# An antibody Fv against the helices and strands of YkoF

A leucine stands out in this site on the target, a bacterial protein with a putative thiamin/hydroxymethyl pyrimidine-binding YkoF domain. It belongs to a helix rich in acidic residues, yet forms a hydrophobic patch with neighboring strands.

Target: MISCQVALYPLATKEFDQVIVEALDAVKPLKEEGLTIEVGSMSTIFKGPDDLVWKAVRLLFDTAKQNGQQIVLNTQISNECGCDL

Starting Fv: VH: EVQLVESGGGLVQPGGSLRLSCAASGFEFVFKFMNWVRQAPGKGLEWVGEIFHTMLGITTHYAESVKGRFTISRDDSKNSLYLQMNSLKTEDTAVYYCARLQKYITKYSTEDDRKDPWGQGTTVTVSS VL: DIVMTQTPLSLSVTPGQPASISCKSSQSLLSSRGKYRLNWVLQKPGQSPQRLIYEASNRDSGVPDRFSGSGSGTDFTLKISRVEAEDVGVYYCMQTYDLPTFGQGTKLEIK

The two are predicted to dock like this:
């Protein structure tokens, strides 16, 4: 079980909300595999089994960069999950 | 079944404050654009504002007519949307709707994600 | 803000006859994904608004096929092939290309 805080920054686009929504929508099905997505007022955190969290991060990045979209994905990863369930 | 239920409307004097609530059921708020839309008596629909939770936090936008006076907030743990209305004017008299207005339909959208549910509305009257 | 202009503002139609409502935007509603971010919303008497058409031409689930949307760029049209009594209400176009804005509404009445 690990946690990963994610921050996605689409670059050089007026449609940055669309990039973010597409990337998040691609990750949502992983919730059926055990991914927890926690949304705070200033943060989004993926929690779950190690391989699943890494899969979610990769999927987020790969989706967001489609169509030649330049992005920055900032991550902070911990093996201290803070999982309550 | 997706539902939105507004509450908190009432009569208030000009310059007063009122807080509206919208309870959602049947869907998760996470990463949805949630909106307030109003309709003055005998008039058309007017967008009031939106709130969207991004990976970087909360983003809100407001119609110019309410900017600086109204604040949209949400509590994802309660699946609730709020509209704090301050410095109310008579022209703020309207039925207020909460709505999910989907801006971006993606190849990952479900049938429920494609819906734009509206609440029943709650009436705000600003009068001396 | 993107200004949405509807014509006509009022329609009176004999049952079984067609109806057509025009909506013009002050700028193109074409997204980078090739979709027009234009919706049609119906408010029946005494009811909350409900969306009929999204992305200019896609009917929502449960919307009868007598409703059709078309258009491109800045010019959009909602057509009802045969108006029925249940179709009365106010029709709004609404854009979601930027901060949402509505047209003035078109009131449809049965003659």
């Amino acid at each position: 079980m690990i946690s990963c805080q994610v921050a996605l920054y689409p670059l050089a686009t007026k449609e940055f909300d669309q990039v973010i929504v597409e990337a998040l929508d691609a990750v949502k099905p992983l919730k059926e595999e055990g991914l927890t997505i926690e949304v705070g007022s200033m943060s989004t955190i993926f929690k779950g089994p190690d391989d699943l969290v890494w899969k979610a991060v990769r999927l987020l990045f790969d989706t967001a960069k489609q169509n030649g979209q330049q992005i920055v994905l900032n991550t902070q990863i911990s093996n201290e999950c803070g999982c309550d369930l | 079944e997706v539902q939105l239920v507004e509450s908190g409307g009432g009569l208030v004097q000009p310059g007063g404050s009122l807080r509206l609530s919208c309870a959602a059921s049947g869907f998760e708020f996470v990463f949805k654009f949630m909106n307030w839309v109003r309709q003055a008596p005998g008039k058309g629909l007017e967008w009031v504002g939106e709130i969207f939770h991004t990976m970087l936090g909360i983003t809100t936008h407001y119609a110019e007519s309410v900017k600086g006076r109204f604040t949209i907030s949400r509590d994802d743990s309660k699946n609730s949307l709020y509209l704090q209305m301050n410095s109310l004017k008579t022209e703020d008299t309207a039925v207020y709707y909460c709505a999910r207005l989907q801006k971006y339909i993606t190849k990952y959208s479900t049938e429920d994600d494609r819906k734009d549910p509206w609440g029943q509305g709650t009436t705000v009257t600003v009068s001396s | 803000d993107i200004v949405m202009t509807q014509t006509p503002l009022s329609l009176s139609v004999t049952p079984g006859q067609p109806a057509s409502i025009s909506c013009k935007s002050s700028q193109s509603l074409l997204s980078s994904r090739g979709k027009y971010r234009l919706n049609w919303v119906l408010q029946k008497p005494g009811q909350s608004p409900q969306r009929l058409i999204y992305e200019a031409s896609n009917r929502d689930s449960g919307v009868p096929d007598r409703f059709s949307g078309s258009g491109s760029g800045t010019d959009f049209t909602l057509k009802i092939s045969r108006v029925e009594a249940e179709d009365v209400g106010v029709y709004y176009c609404m854009q979601t290309y930027d901060l949402p804005t509505f047209g003035q509404g078109t009131k449809l009445e049965i003659k």

All structures and binding effects here are computed, not measured. Numbering is sequential along each chain. Binder residues are marked heavy or light, and all others belong to the target. Each step changes the parent, the best design so far.

## The hydrophobic patch and the E15 loop

Step 1 is heavy F31W in CDR-H1, where phenylalanine rests against target L24, I37 and V39. Predicted outcome: essentially unchanged affinity. Tryptophan keeps those partners and reaches K28, while heavy F52 leaves V21 and heavy H53 loses its hydrogen bond to the G40 backbone. The larger ring seems to fit without adding value, so the parent stays.

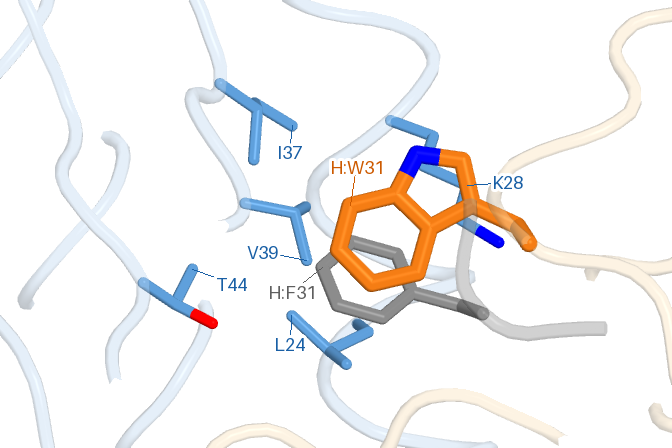
Heavy F31W beside target L24, K28, I37 and V39, with the old side chain gray, the new one orange and target residues blue. Only one of the repeated predictions is pictured each time, with dashes for its possible hydrogen bonds; the description keeps to bonds found in a majority of the models.

Step 2, light Y97H, changes a CDR-L3 tyrosine that only grazes target E15. Modelled binding remains comparable, and the change is dropped. Histidine is equally peripheral, which probably explains the tie.

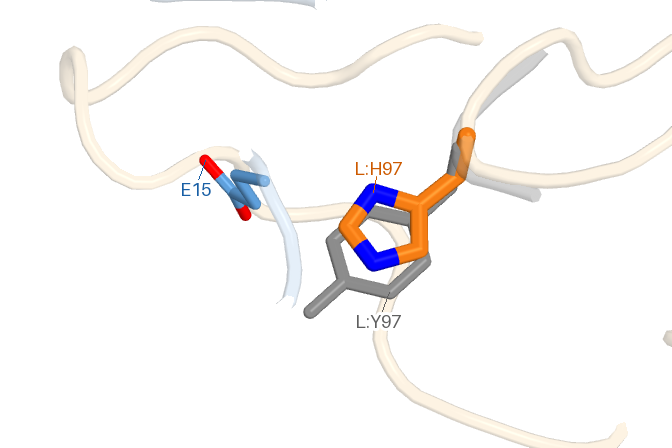
Light Y97H near target E15.

## Around the start of the acidic helix

Step 3 is heavy Y104K in CDR-H3, where tyrosine lies across target D17, Q18 and V21. Computationally, the variant binds far less favorably than the parent. It cannot be placed reliably, so its contacts are unknown. A flexible lysine may be a poor substitute for a broad ring, even beside an acid.

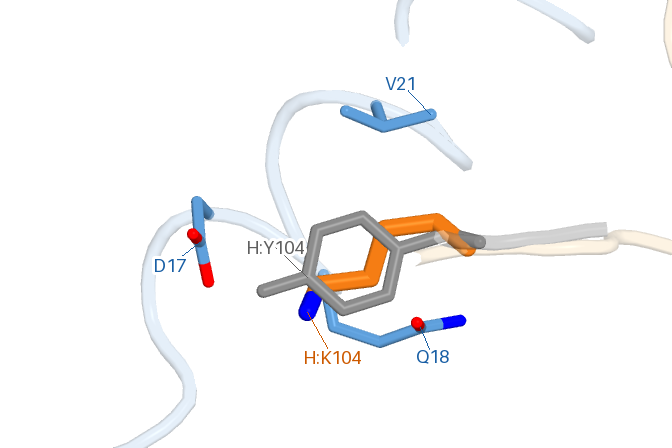
Heavy Y104K with target D17, Q18 and V21.

Step 4, light S32R, replaces a CDR-L1 serine that hydrogen bonds to target E15 through both backbone and side chain. The change is expected to make a looser binder. No dependable geometry emerges, but arginine may be too long for a position that suits a short polar group.

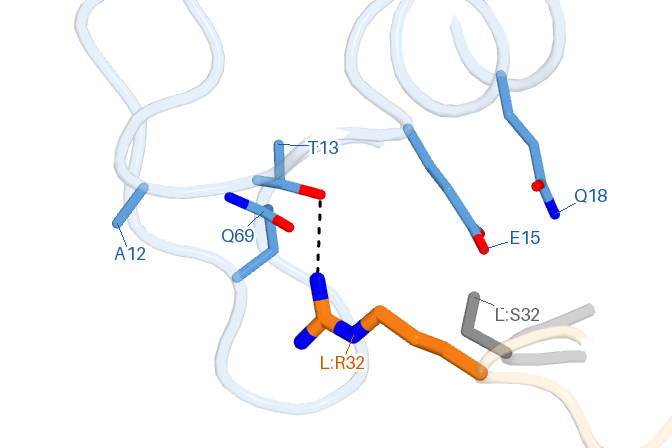
Light S32R near target T13, E15 and Q18.

Step 5, heavy Y104F, removes the hydroxyl from the ring covering target D17, Q18 and V21. Against the parent, predicted binding is a tie. Phenylalanine covers the same residues, which suggests, alongside the lysine result, that the ring matters more than its hydroxyl. Tyrosine stays.

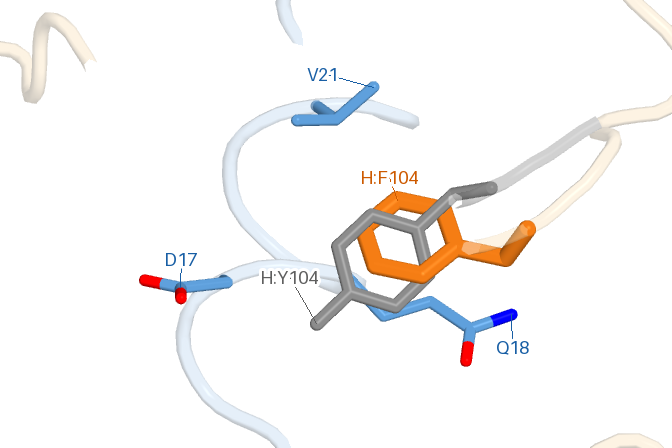
Heavy Y104F with target D17, Q18 and V21.

## Along the strands

Step 6 is heavy V30I, at a CDR-H1 valine touching target V39. Predicted outcome: no appreciable change in affinity. Isoleucine still meets only V39, so its extra carbon apparently finds nothing useful to bury. Valine is retained.

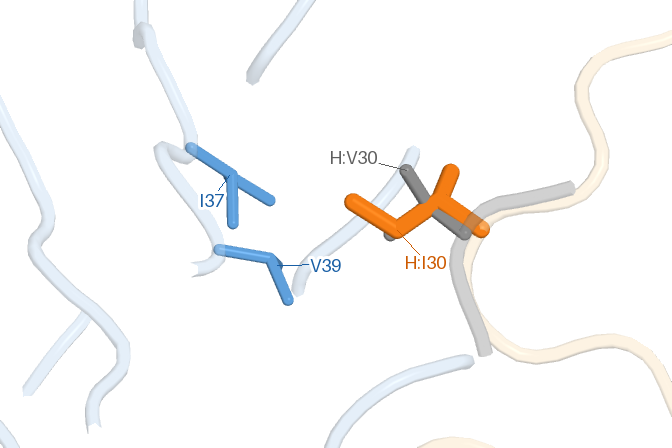
Heavy V30I beside target I37 and V39.

Step 7, heavy M55D, changes a CDR-H2 methionine seated in a pocket of target V6, L8, L24, T44 and L60. Computed binding remains comparable. Aspartate gives up V6 and L60 but hydrogen bonds to the L8 backbone, while heavy T54 gains I20. These additions may offset the cost of a charge in nonpolar surroundings. Methionine stays.

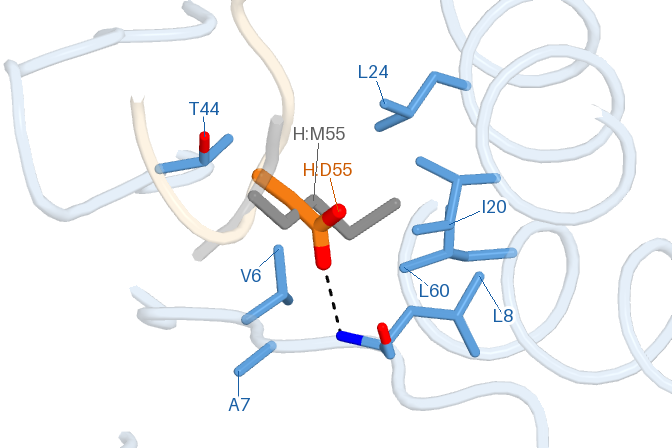
Heavy M55D among target V6, L8, L24, T44 and L60.

Step 8 is heavy L56P, at the adjacent leucine, which leans on target A7 and Y9. Computationally, this variant binds more favorably, and it becomes the parent. Proline keeps A7 and releases Y9, and its backbone now hydrogen bonds with S43 and T44. The benefit plausibly comes from reseating the loop against the strand.

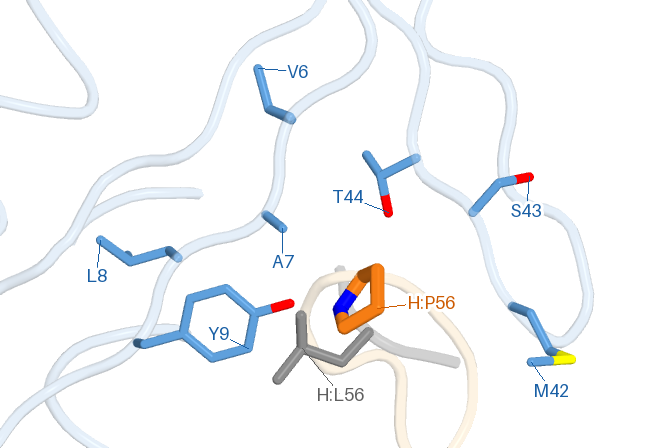
Heavy L56P with target A7, Y9, S43 and T44.

Step 9, heavy P56S, replaces that proline, with its A7 contact and backbone bonds to S43 and T44. The change is predicted to make a tighter binder and is carried forward. Serine keeps only A7, but heavy F33 gains D17, heavy F52 gains I20, and heavy H53 recovers the G40 bond lost with proline. Heavy F31 and heavy I58 give up some contacts. Since both proline and serine improve on leucine, compactness may matter more than rigidity.

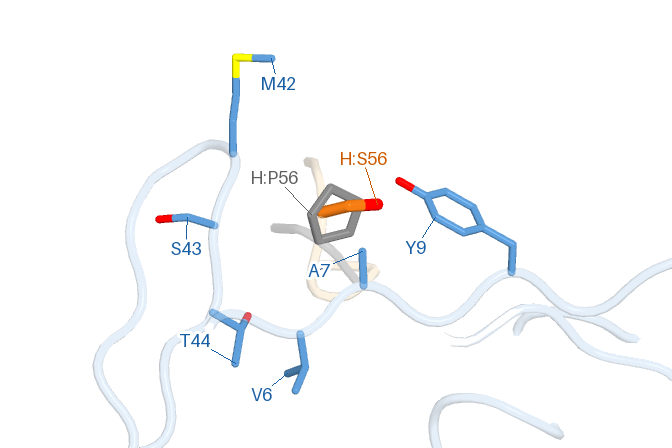
Heavy P56S with target A7, S43 and T44.

Step 10 is heavy H53Y in CDR-H2, where histidine touches target V39 and bonds to the G40 backbone. In predicted binding, the advantage goes to the parent. Tyrosine keeps V39 and bonds to T44 instead, while heavy F52 loses I20 and heavy S56 loses A7. Its bulk may displace the loop. Losing the G40 bond is unlikely to be the whole cause, since several tied variants also lack it.

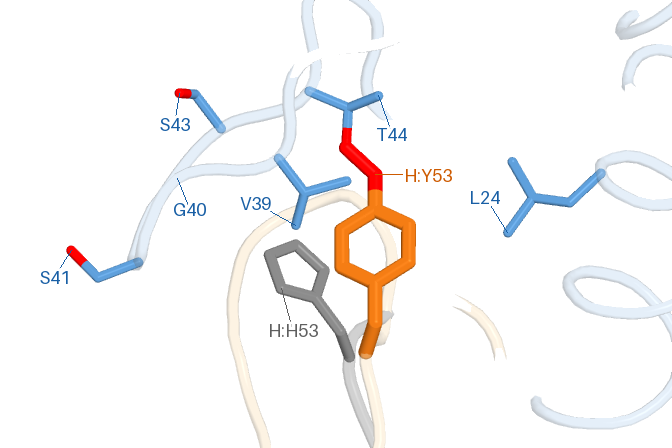
Heavy H53Y beside target V39, G40 and T44.

## The helix face and its rim

Step 11, heavy F52K, changes a CDR-H2 ring spanning target D17, I20 and V21. Predicted outcome: loss of affinity. Lysine forms a salt bridge with D17 but abandons I20 and V21. The charge pair apparently cannot repay the lost hydrophobic cover.

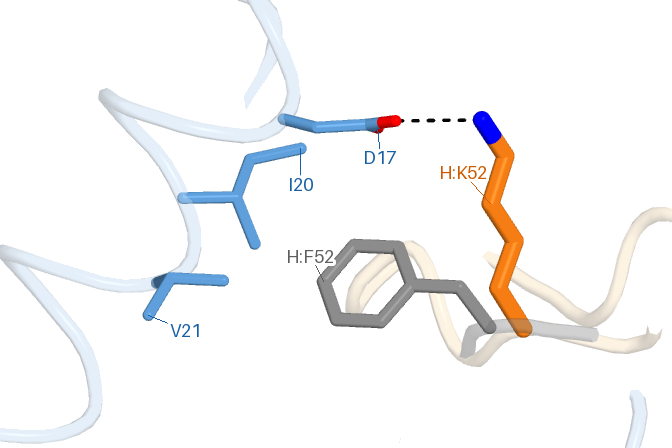
Heavy F52K with target D17, I20 and V21.

Step 12 is heavy F31P, at the phenylalanine that contacts target L24 and V39 in this parent. Modelled binding deteriorates. Proline touches V21, L24 and K28 but misses V39, and CDR-H2 loses contacts with I20 and A7. Given that tryptophan is tolerated, this position probably needs enough reach to bridge helix and strand.

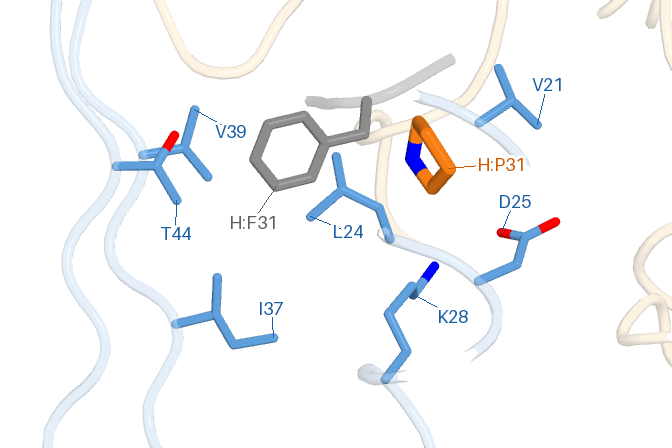
Heavy F31P among target V21, L24, K28 and V39.

Step 13, light S31Y, enlarges a CDR-L1 serine that just brushes target E15. Computationally, the variant binds less favorably than the parent. Tyrosine only skims Q18, and neighboring light S32 loses its backbone bond to E15. Heavy-chain contacts also shift, with losses at I20 and A7 and gains elsewhere, so the ring may nudge the whole Fv.

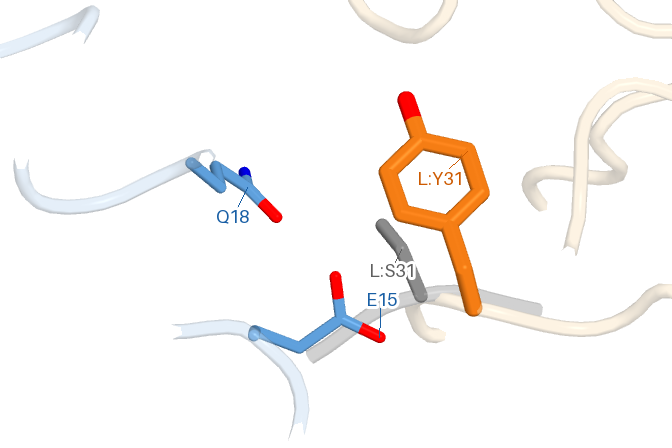
Light S31Y near target E15 and Q18.

## The pocket and CDR-L3

Step 14 is heavy M55F. In this parent, methionine contacts target L8, I20, L24, T44 and L60, and its backbone hydrogen bonds to T44. The change is expected to loosen binding. Phenylalanine additionally reaches V6, A23 and F46, but the T44 bonds disappear, as do those from heavy H53 to G40 and heavy Y104 to D17. The rigid ring may fill the pocket at the expense of backbone alignment.

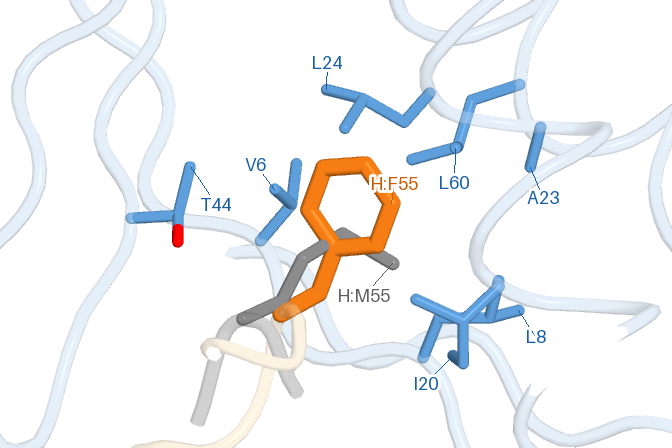
Heavy M55F among target L8, I20, A23, L24, T44 and L60.

Step 15, light P100Y, changes a CDR-L3 proline with no persistent target contact. In predicted binding, the advantage goes to the variant, which becomes the parent. Tyrosine makes no lasting contact either, but heavy F33 gains V21 and heavy K103 forms a salt bridge with D17. Direct contacts do not explain the result; an indirect effect on the heavy-chain loops is plausible.

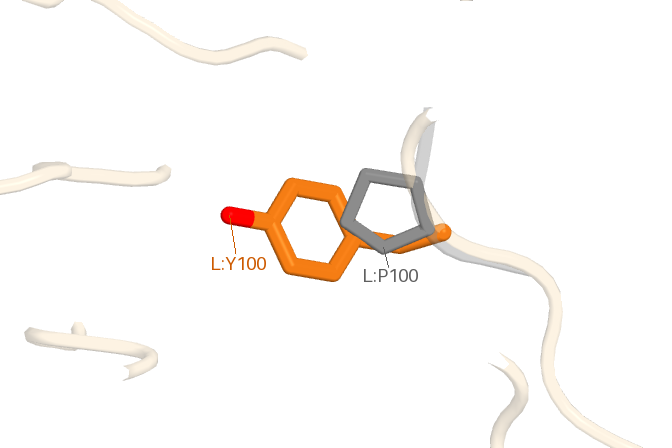
Light P100Y, with no target residue close enough to be drawn.

Step 16 is heavy M55N. Methionine now sits among target V6, L8, I20, L24 and L60, still backbone-bonded to T44. Computed binding deteriorates sharply. Asparagine touches only A7 and L8, bonding to the L8 backbone. The T44 bonds vanish, and heavy F33, heavy K103 and heavy Y104 lose interactions with D17. Polarity alone cannot explain this, because aspartate ties in the starting design. The loop may depend more on methionine in this later parent.

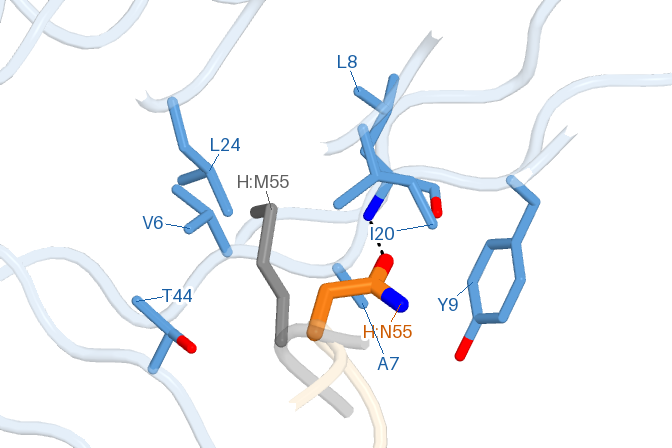
Heavy M55N with target A7, L8, I20, L24 and T44.

## The whole interface

The best design carries heavy L56S + light P100Y, with the serine reached by way of proline. It is predicted to bind far better than the start, and its interface is modelled with moderate confidence.

Final Fv: VH: EVQLVESGGGLVQPGGSLRLSCAASGFEFVFKFMNWVRQAPGKGLEWVGEIFHTMSGITTHYAESVKGRFTISRDDSKNSLYLQMNSLKTEDTAVYYCARLQKYITKYSTEDDRKDPWGQGTTVTVSS VL: DIVMTQTPLSLSVTPGQPASISCKSSQSLLSSRGKYRLNWVLQKPGQSPQRLIYEASNRDSGVPDRFSGSGSGTDFTLKISRVEAEDVGVYYCMQTYDLYTFGQGTKLEIK

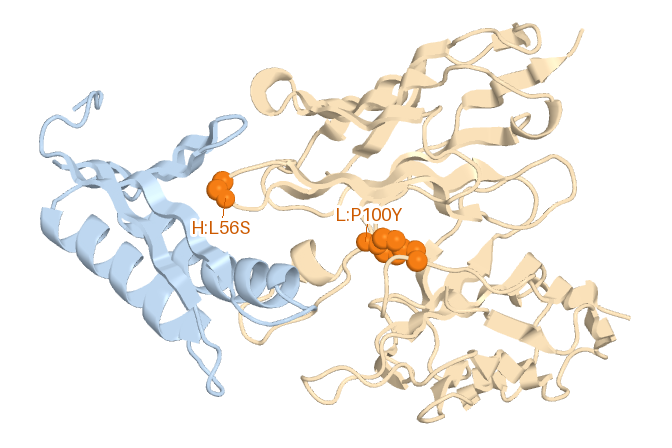
The final complex, with the target pale blue, the binder pale orange and side chains that differ from the start as orange spheres.

The predictions favor aromatic cover on the helix: heavy F52 and a tyrosine or phenylalanine at heavy 104 over target D17 and V21, with a large ring at heavy 31 bridging L24 and V39. Along the strands, they favor histidine at heavy 53, a compact residue at heavy 56, and methionine at heavy 55, which fills the pocket while its backbone pairs with T44. On the light chain, they prefer small serines at 31 and 32 beside target E15, and tyrosine at 100 as apparent indirect support.

The changes to avoid, by these predictions, are trading the helix-covering rings for lysine, placing proline at heavy 31, and adding bulk at heavy 53, light 31 or light 32. With serine at heavy 56, neither phenylalanine nor asparagine is expected to stand in for the pocket methionine.